# Side-chain choices in a minibinder against small redox-active disulfide protein 2

The target is bacterial small redox-active disulfide protein 2.

Target sequence: MKTIKVLGPGCPKCKTMFHNVEEAVKQLGIDAEITKVEDIEEMMKYNVLTTPVLVIDEQIKIKGRIAQIDEIKDLLK

Starting binder sequence: ENYYQRLYRRYARRFARVKRKVIRRLGLSPRQADEFLESFFEHFVEDAEENGRSPEDAVRRMRRFFRHL

The two are predicted to dock like this:
Amino acid sequence: MKTIKVLGPGCPKCKTMFHNVEEAVKQLGIDAEITKVEDIEEMMKYNVLTTPVLVIDEQIKIKGRIAQIDEIKDLLK
Amino acid sequence: ENYYQRLYRRYARRFARVKRKVIRRLGLSPRQADEFLESFFEHFVEDAEENGRSPEDAVRRMRRFFRHL
């Protein structure tokens, strides 16, 4: 099971990233836990200075931009 | 200089306390702290505008977001 986190304060860009993650997981048909991290204290644990951030299995994959669905699918393979 | 950068500069003094906390907690230079806060301010301004709220509302919400830092 993959764990996927989207870090950010819940802005429009963060919502788009989350949607793209949901769609990528759906298209791959994998078992994944997808969560939003919108609290500053929790976000600080990752030491990131930009948002949105995509974290897969506790590894930062994307910082400061929206990842497209196909890109996220490649990162999950 | 884009719209969000100009808007951040207008309200930057409202973030002075938040900026000091960010410098201390993240070990950032003053310039890096402004870049960090500016990028977050863009998010709050985008959210406020999407919901018909003022830039002042974005300032208040952002200050609240960082309150527990």

All structures and changes in binding described here are predicted, not measured.

## The contacts around target M44, L49 and K13

Round 1 makes the binder replacement L26V, and predicted binding is essentially unchanged. In helix 1, L26 rests against target M44, whereas the shorter valine only grazes target M44 and L49. Binder L69 gains contact with target I40, which may offset the loss. The starting design remains the incumbent.

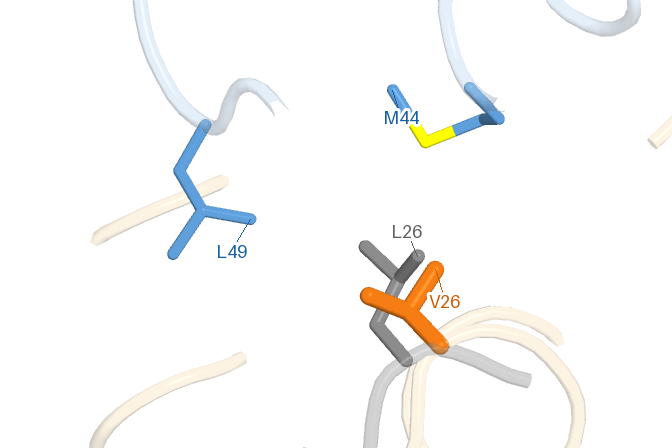
L26V beside target M44 and L49, with the old side chain gray, the new one orange and target residues blue. Only one of the repeated predictions is pictured each time, with dashes for its possible hydrogen bonds; the discussion ignores those that don't recur across predictions.

Round 2 combines L26F with H43D and ranks about level with the incumbent, so neither is kept. Phenylalanine meets target M44, as leucine does. In helix 2, aspartate retains the histidine's contact with target C11 and a hydrogen bond to target T51, but gives up packing against target P9, K13 and T51. A new salt bridge from binder D47 to target K15 may compensate.

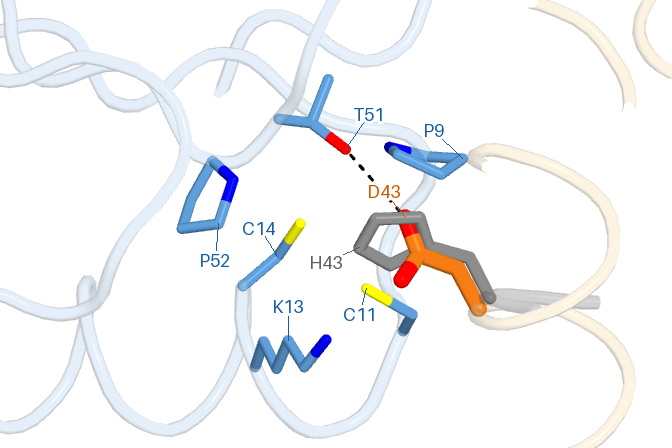
H43D among target P9, C11, K13 and T51.

Round 3, F36W with F66M, ranks worse. In the incumbent, F36 in helix 2 covers target L49, and F66 in helix 3 lies against target I40. The variant has no reliably modelled pose, so its contacts are unknown. Tryptophan may be too bulky, or flexible methionine may be a poor substitute for a rigid ring.

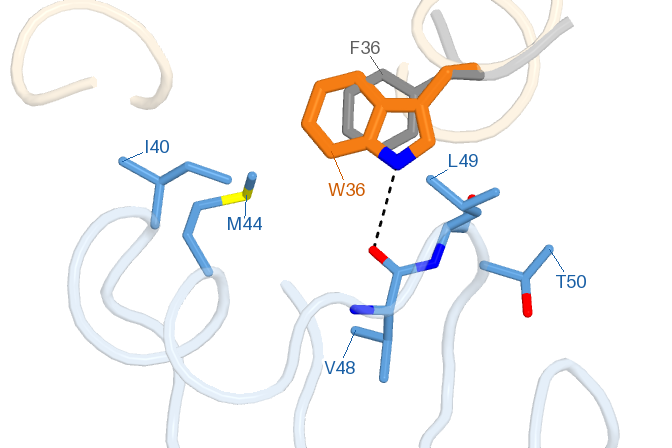
F36W with target M44, V48, L49 and T50.

Round 4 brings together L26F, E46Q and D47L, and predicted affinity is lower. Binder E46 normally touches target P12 and forms a salt bridge with target K13, while binder D47 brushes target P12 and K15. The variant's placement is uncertain, but removing negative charge near these lysines is a plausible cost. The effect of F26 cannot be separated out.

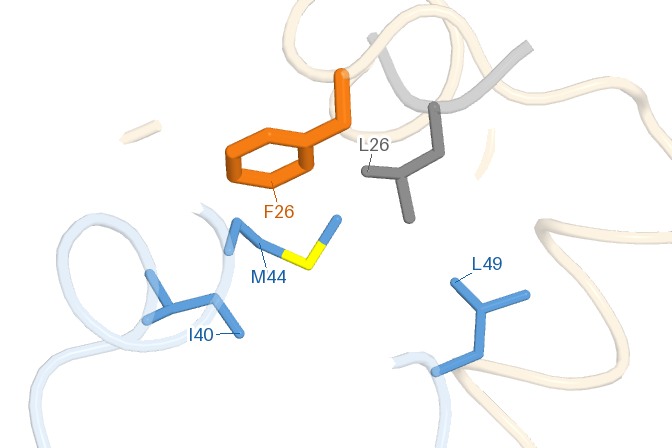
L26F near target I40, M44 and L49.

## The surface around target P9 and I40

Round 5 pairs F44Y with F66I and is far inferior by the score. The incumbent sets F44, in helix 2, against target P9, and F66 against target I40. No dependable complex emerges for the variant. Tyrosine may push a hydroxyl into nonpolar surroundings, and branched isoleucine may lack the reach of the ring.

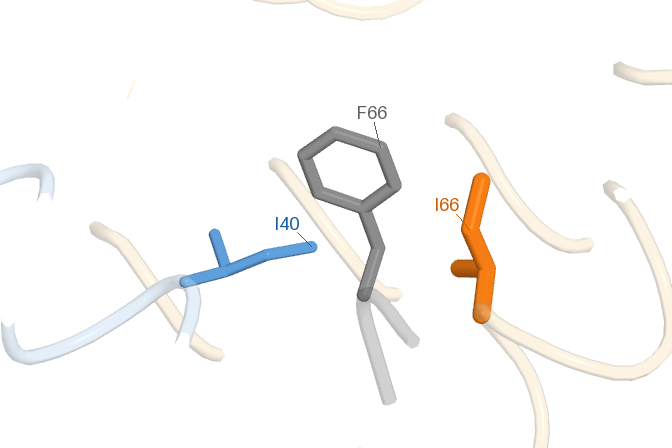
F66I next to target I40.

Round 6 tests F44L alone, which underperforms in silico. Leucine remains hydrophobic but lacks the flat face that phenylalanine offers target P9. Aromatic rings often stack well with proline, so shape may matter here, although the new geometry is too uncertain to confirm this.

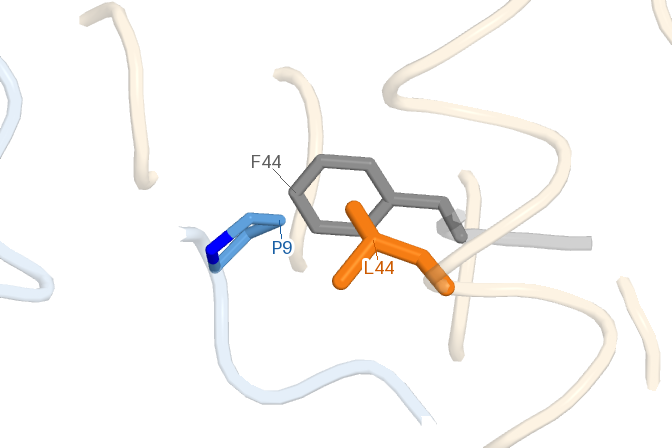
F44L next to target P9.

In round 7, F65I reduces predicted binding. From helix 3, F65 spans target P9 and I40. The variant cannot be placed with confidence, but a shorter, branched side chain probably struggles to cover both.

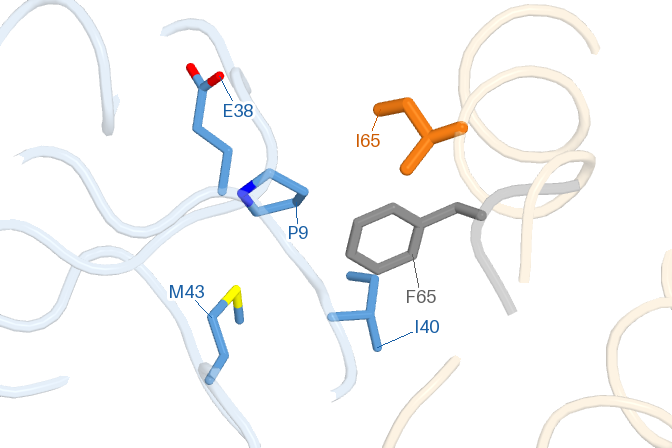
F65I with target P9, E38, I40 and M43.

Round 8 introduces L69V, and predicted affinity stays about the same. At the binder's C-terminus, leucine only skims target I40 and M44, while valine sits more closely against them. The closer contact brings no evident benefit, and the incumbent keeps L69.

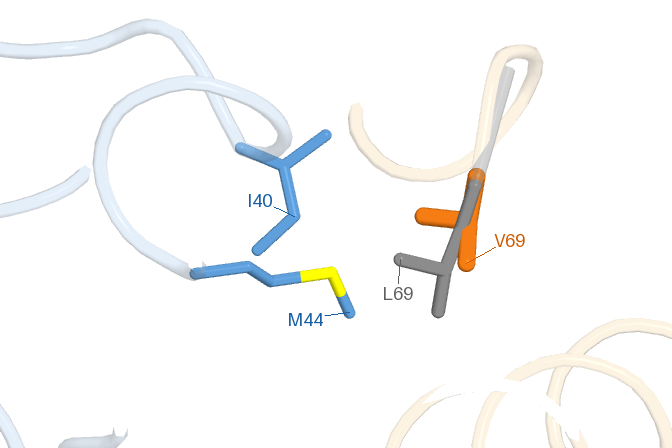
L69V beside target I40 and M44.

Round 9, F66R, ranks far worse. A flexible, charged side chain replaces the ring that lies on target I40. There is no trustworthy pose, but the likely costs are lost hydrophobic packing and a charge stranded beside a nonpolar surface.

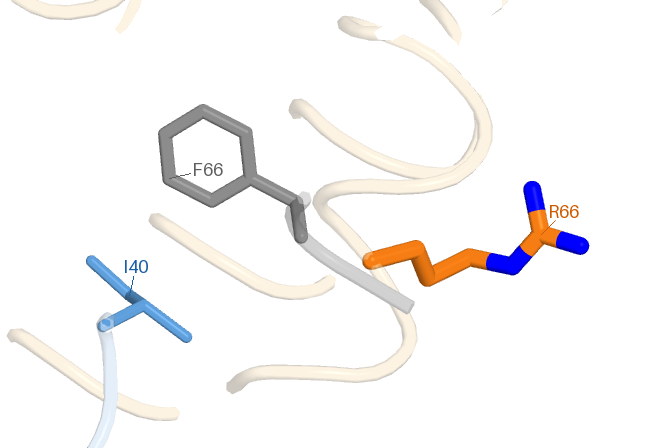
F66R near target I40, with the variant laid onto the earlier design's pose.

Round 10 joins E42N to F65Q and is inferior by the score. Asparagine cannot form the salt bridge that binder E42 makes with target K13, and glutamine puts a polar amide in place of the ring on target P9 and I40. The bound arrangement is unresolved, and either change could contribute.

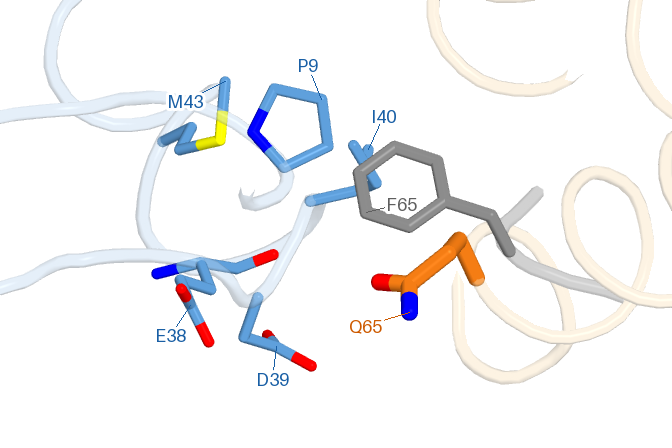
F65Q with target P9, E38, D39, I40 and M43.

With F44G and F65V in round 11, predicted binding is sharply reduced. Both original rings touch target P9, and the model finds no convincing fit without them. Lost packing is a likely cause, and glycine may also destabilize helix 2. The starting design is still the incumbent.

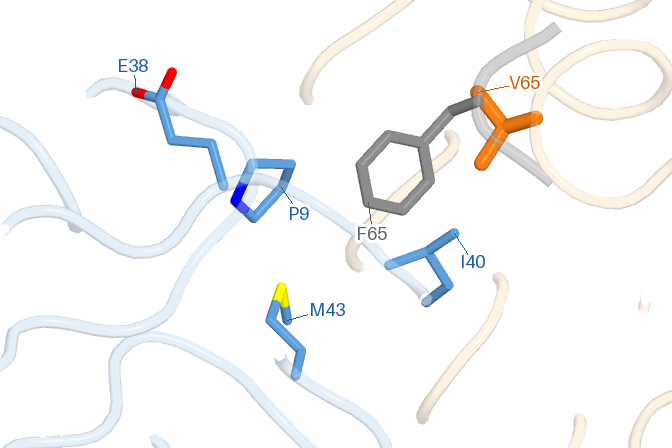
F65V among target P9, E38, I40 and M43.

## The target's L49–T51 loop and neighbouring helix

Round 12 combines F36L with S39N, and predicted binding is improved. Leucine preserves the contact with target L49 using a smaller side chain. Binder S39 scarcely reaches that residue, whereas the longer asparagine lies against target T50 and hydrogen-bonds to target T51, including its backbone. Binder Q32 and E35 also settle against target L49, and binder F40 gains target I40.

An exposed loop offers polar partners that suit an amide, so N39 is a plausible contributor, but neither replacement is tested alone. Both enter the new incumbent.

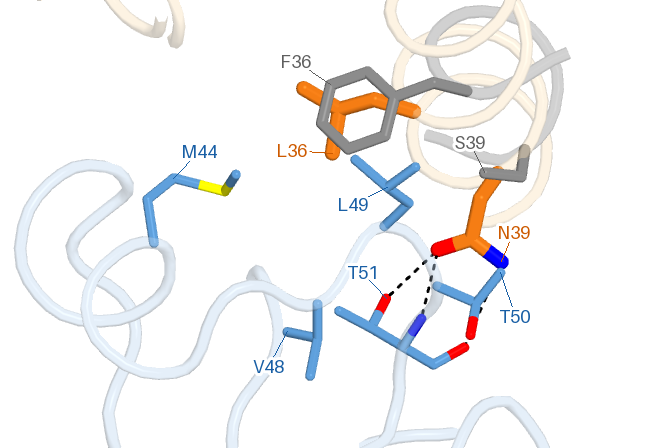
F36L and S39N beside target M44, L49, T50 and T51.

Round 13 applies L26F to this incumbent and outperforms it in silico. Leucine contacts target M44, while the larger ring extends across target I40, E41 and M44, which probably explains the gain. In round 2, with different neighbours and alongside H43D, the same ring meets only target M44. A replacement's value may therefore depend on the rest of the binder. F26 is carried forward.

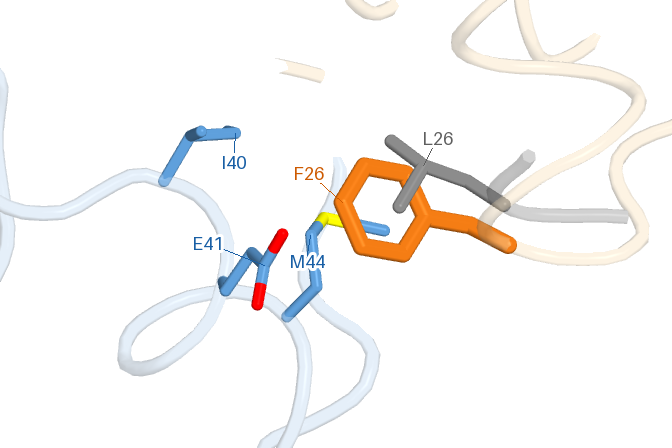
L26F with target I40, E41 and M44.

## Polar contacts and the target's backbone

Round 14 makes E42R, H43D and F65Y together and is superior by the score. Tyrosine preserves the ring's packing on target P9 and I40 and adds hydrogen bonds to the backbone of target E38 and I40. Binder D43 keeps contact with target C11 and a hydrogen bond to target T51, but loses the histidine's wider packing and its bond to the T51 backbone. Binder R42 trades a salt bridge with target K13 for a nearby like charge, which would normally be unfavorable.

Elsewhere, binder N39 shifts its hydrogen bonding from target T51 to the backbone of target L49, and binder L36 loses contact with target M44. The tyrosine's new bonds may outweigh these costs, though this round alone cannot assign credit. All three replacements pass into the incumbent.

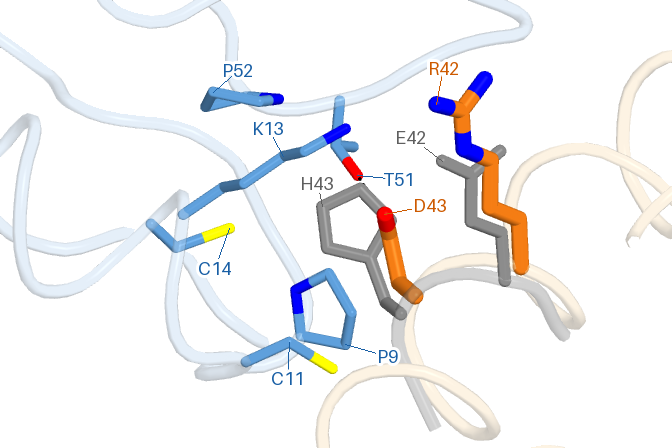
H43D and E42R among target P9, C11, K13 and T51.

Round 15 tries E35V, with no appreciable change in predicted affinity. Glutamate and valine both lean on target L49, suggesting that this contact needs some hydrocarbon surface and depends little on charge. The incumbent retains E35.

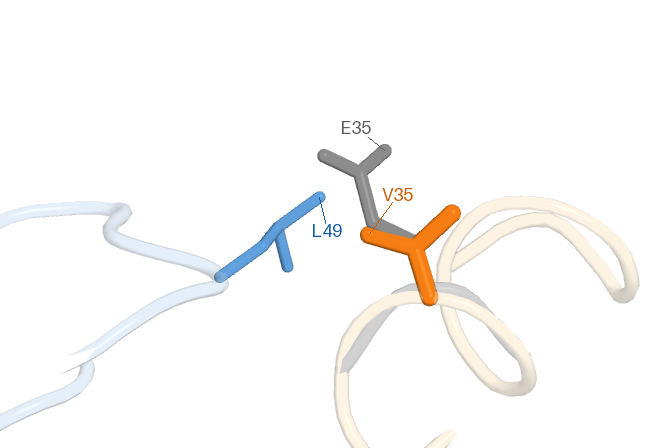
E35V beside target L49.

Round 16 makes the reversal Y65F, which ranks worse. Phenylalanine still covers target P9 and I40 and adds target M43, but the hydrogen bonds to the backbone of target E38 and I40 disappear. Because the side chains differ only by a hydroxyl, this comparison supports the inference that those bonds help. Y65 stays.

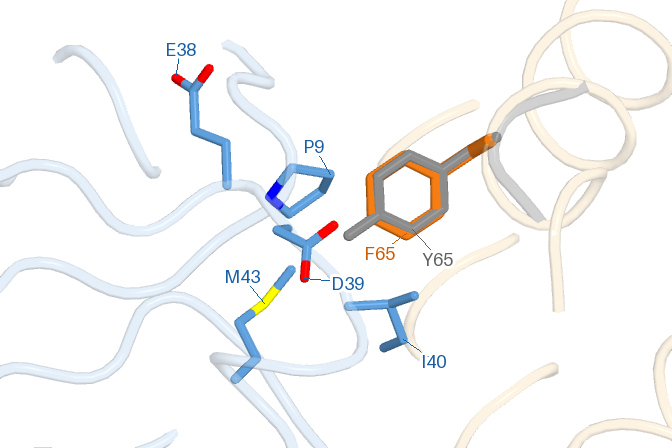
Y65F with target P9, E38, I40 and M43.

Round 17 couples N39Y with F66I, and predicted affinity is much lower. In the incumbent, N39 touches target T50 and bonds to the backbone of target L49, while F66 covers target I40. The variant's contacts cannot be read reliably. Tyrosine may crowd the loop, but F66I also appears in the large drop of round 5 and may account for much of this one. Neither is kept.

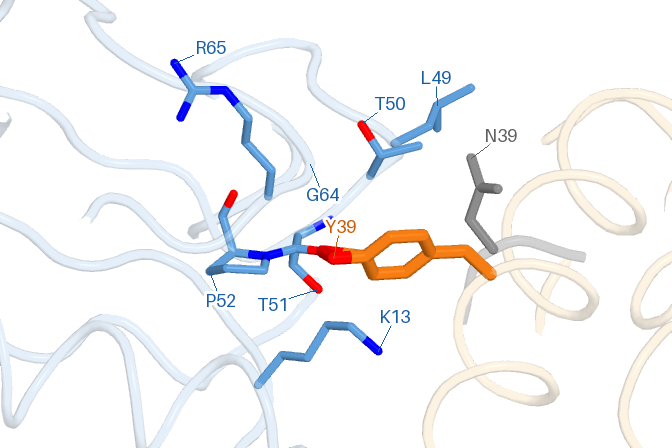
N39Y near target K13, L49, T50 and T51.

## The whole interface

The best design is the incumbent from round 14. It carries L26F, F36L, S39N, E42R, H43D and F65Y, ranks far better than the start, and has a confidently predicted interface.

Its sequence: ENYYQRLYRRYARRFARVKRKVIRRFGLSPRQADELLENFFRDFVEDAEENGRSPEDAVRRMRRYFRHL

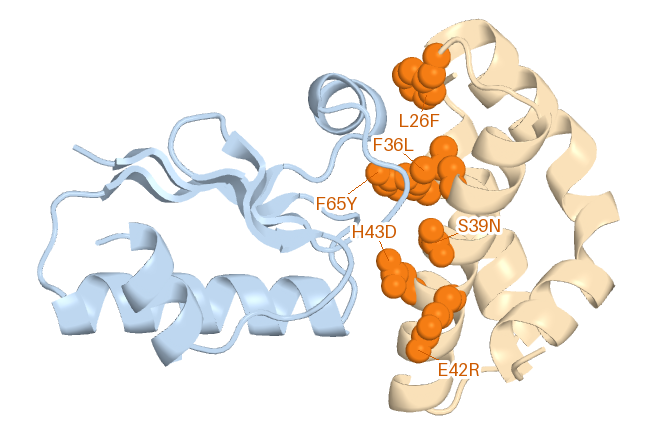
The whole final complex, with the target pale blue, the binder pale orange and side chains that differ from the start as orange spheres.

The predictions favor a binder that covers target P9, I40, M43 and M44 with aromatic side chains, here F26, F40, F44, Y65 and F66. Tyrosine suits binder position 65, apparently because it both packs and reaches the target backbone. The case for binder F40 rests on its contacts alone, since it is never varied.

Along the target's L49–T51 loop, the favored pairing is leucine at binder position 36 with a hydrogen-bonding asparagine at 39. Binder position 43 hydrogen-bonds to target T51 as either histidine or aspartate. Binder E46 and R25 form salt bridges with target K13 and E41, respectively, while binder R42 has no demonstrated benefit of its own. Binder positions 35 and 69 tolerate valine.

The predictions argue against giving up the rings at binder positions 44, 65 and 66, and especially against arginine at 66. They also suggest caution with tryptophan at 36, tyrosine at 39 or 44, and removal of the acids at 46 and 47, although those replacements are seen only in combination with others.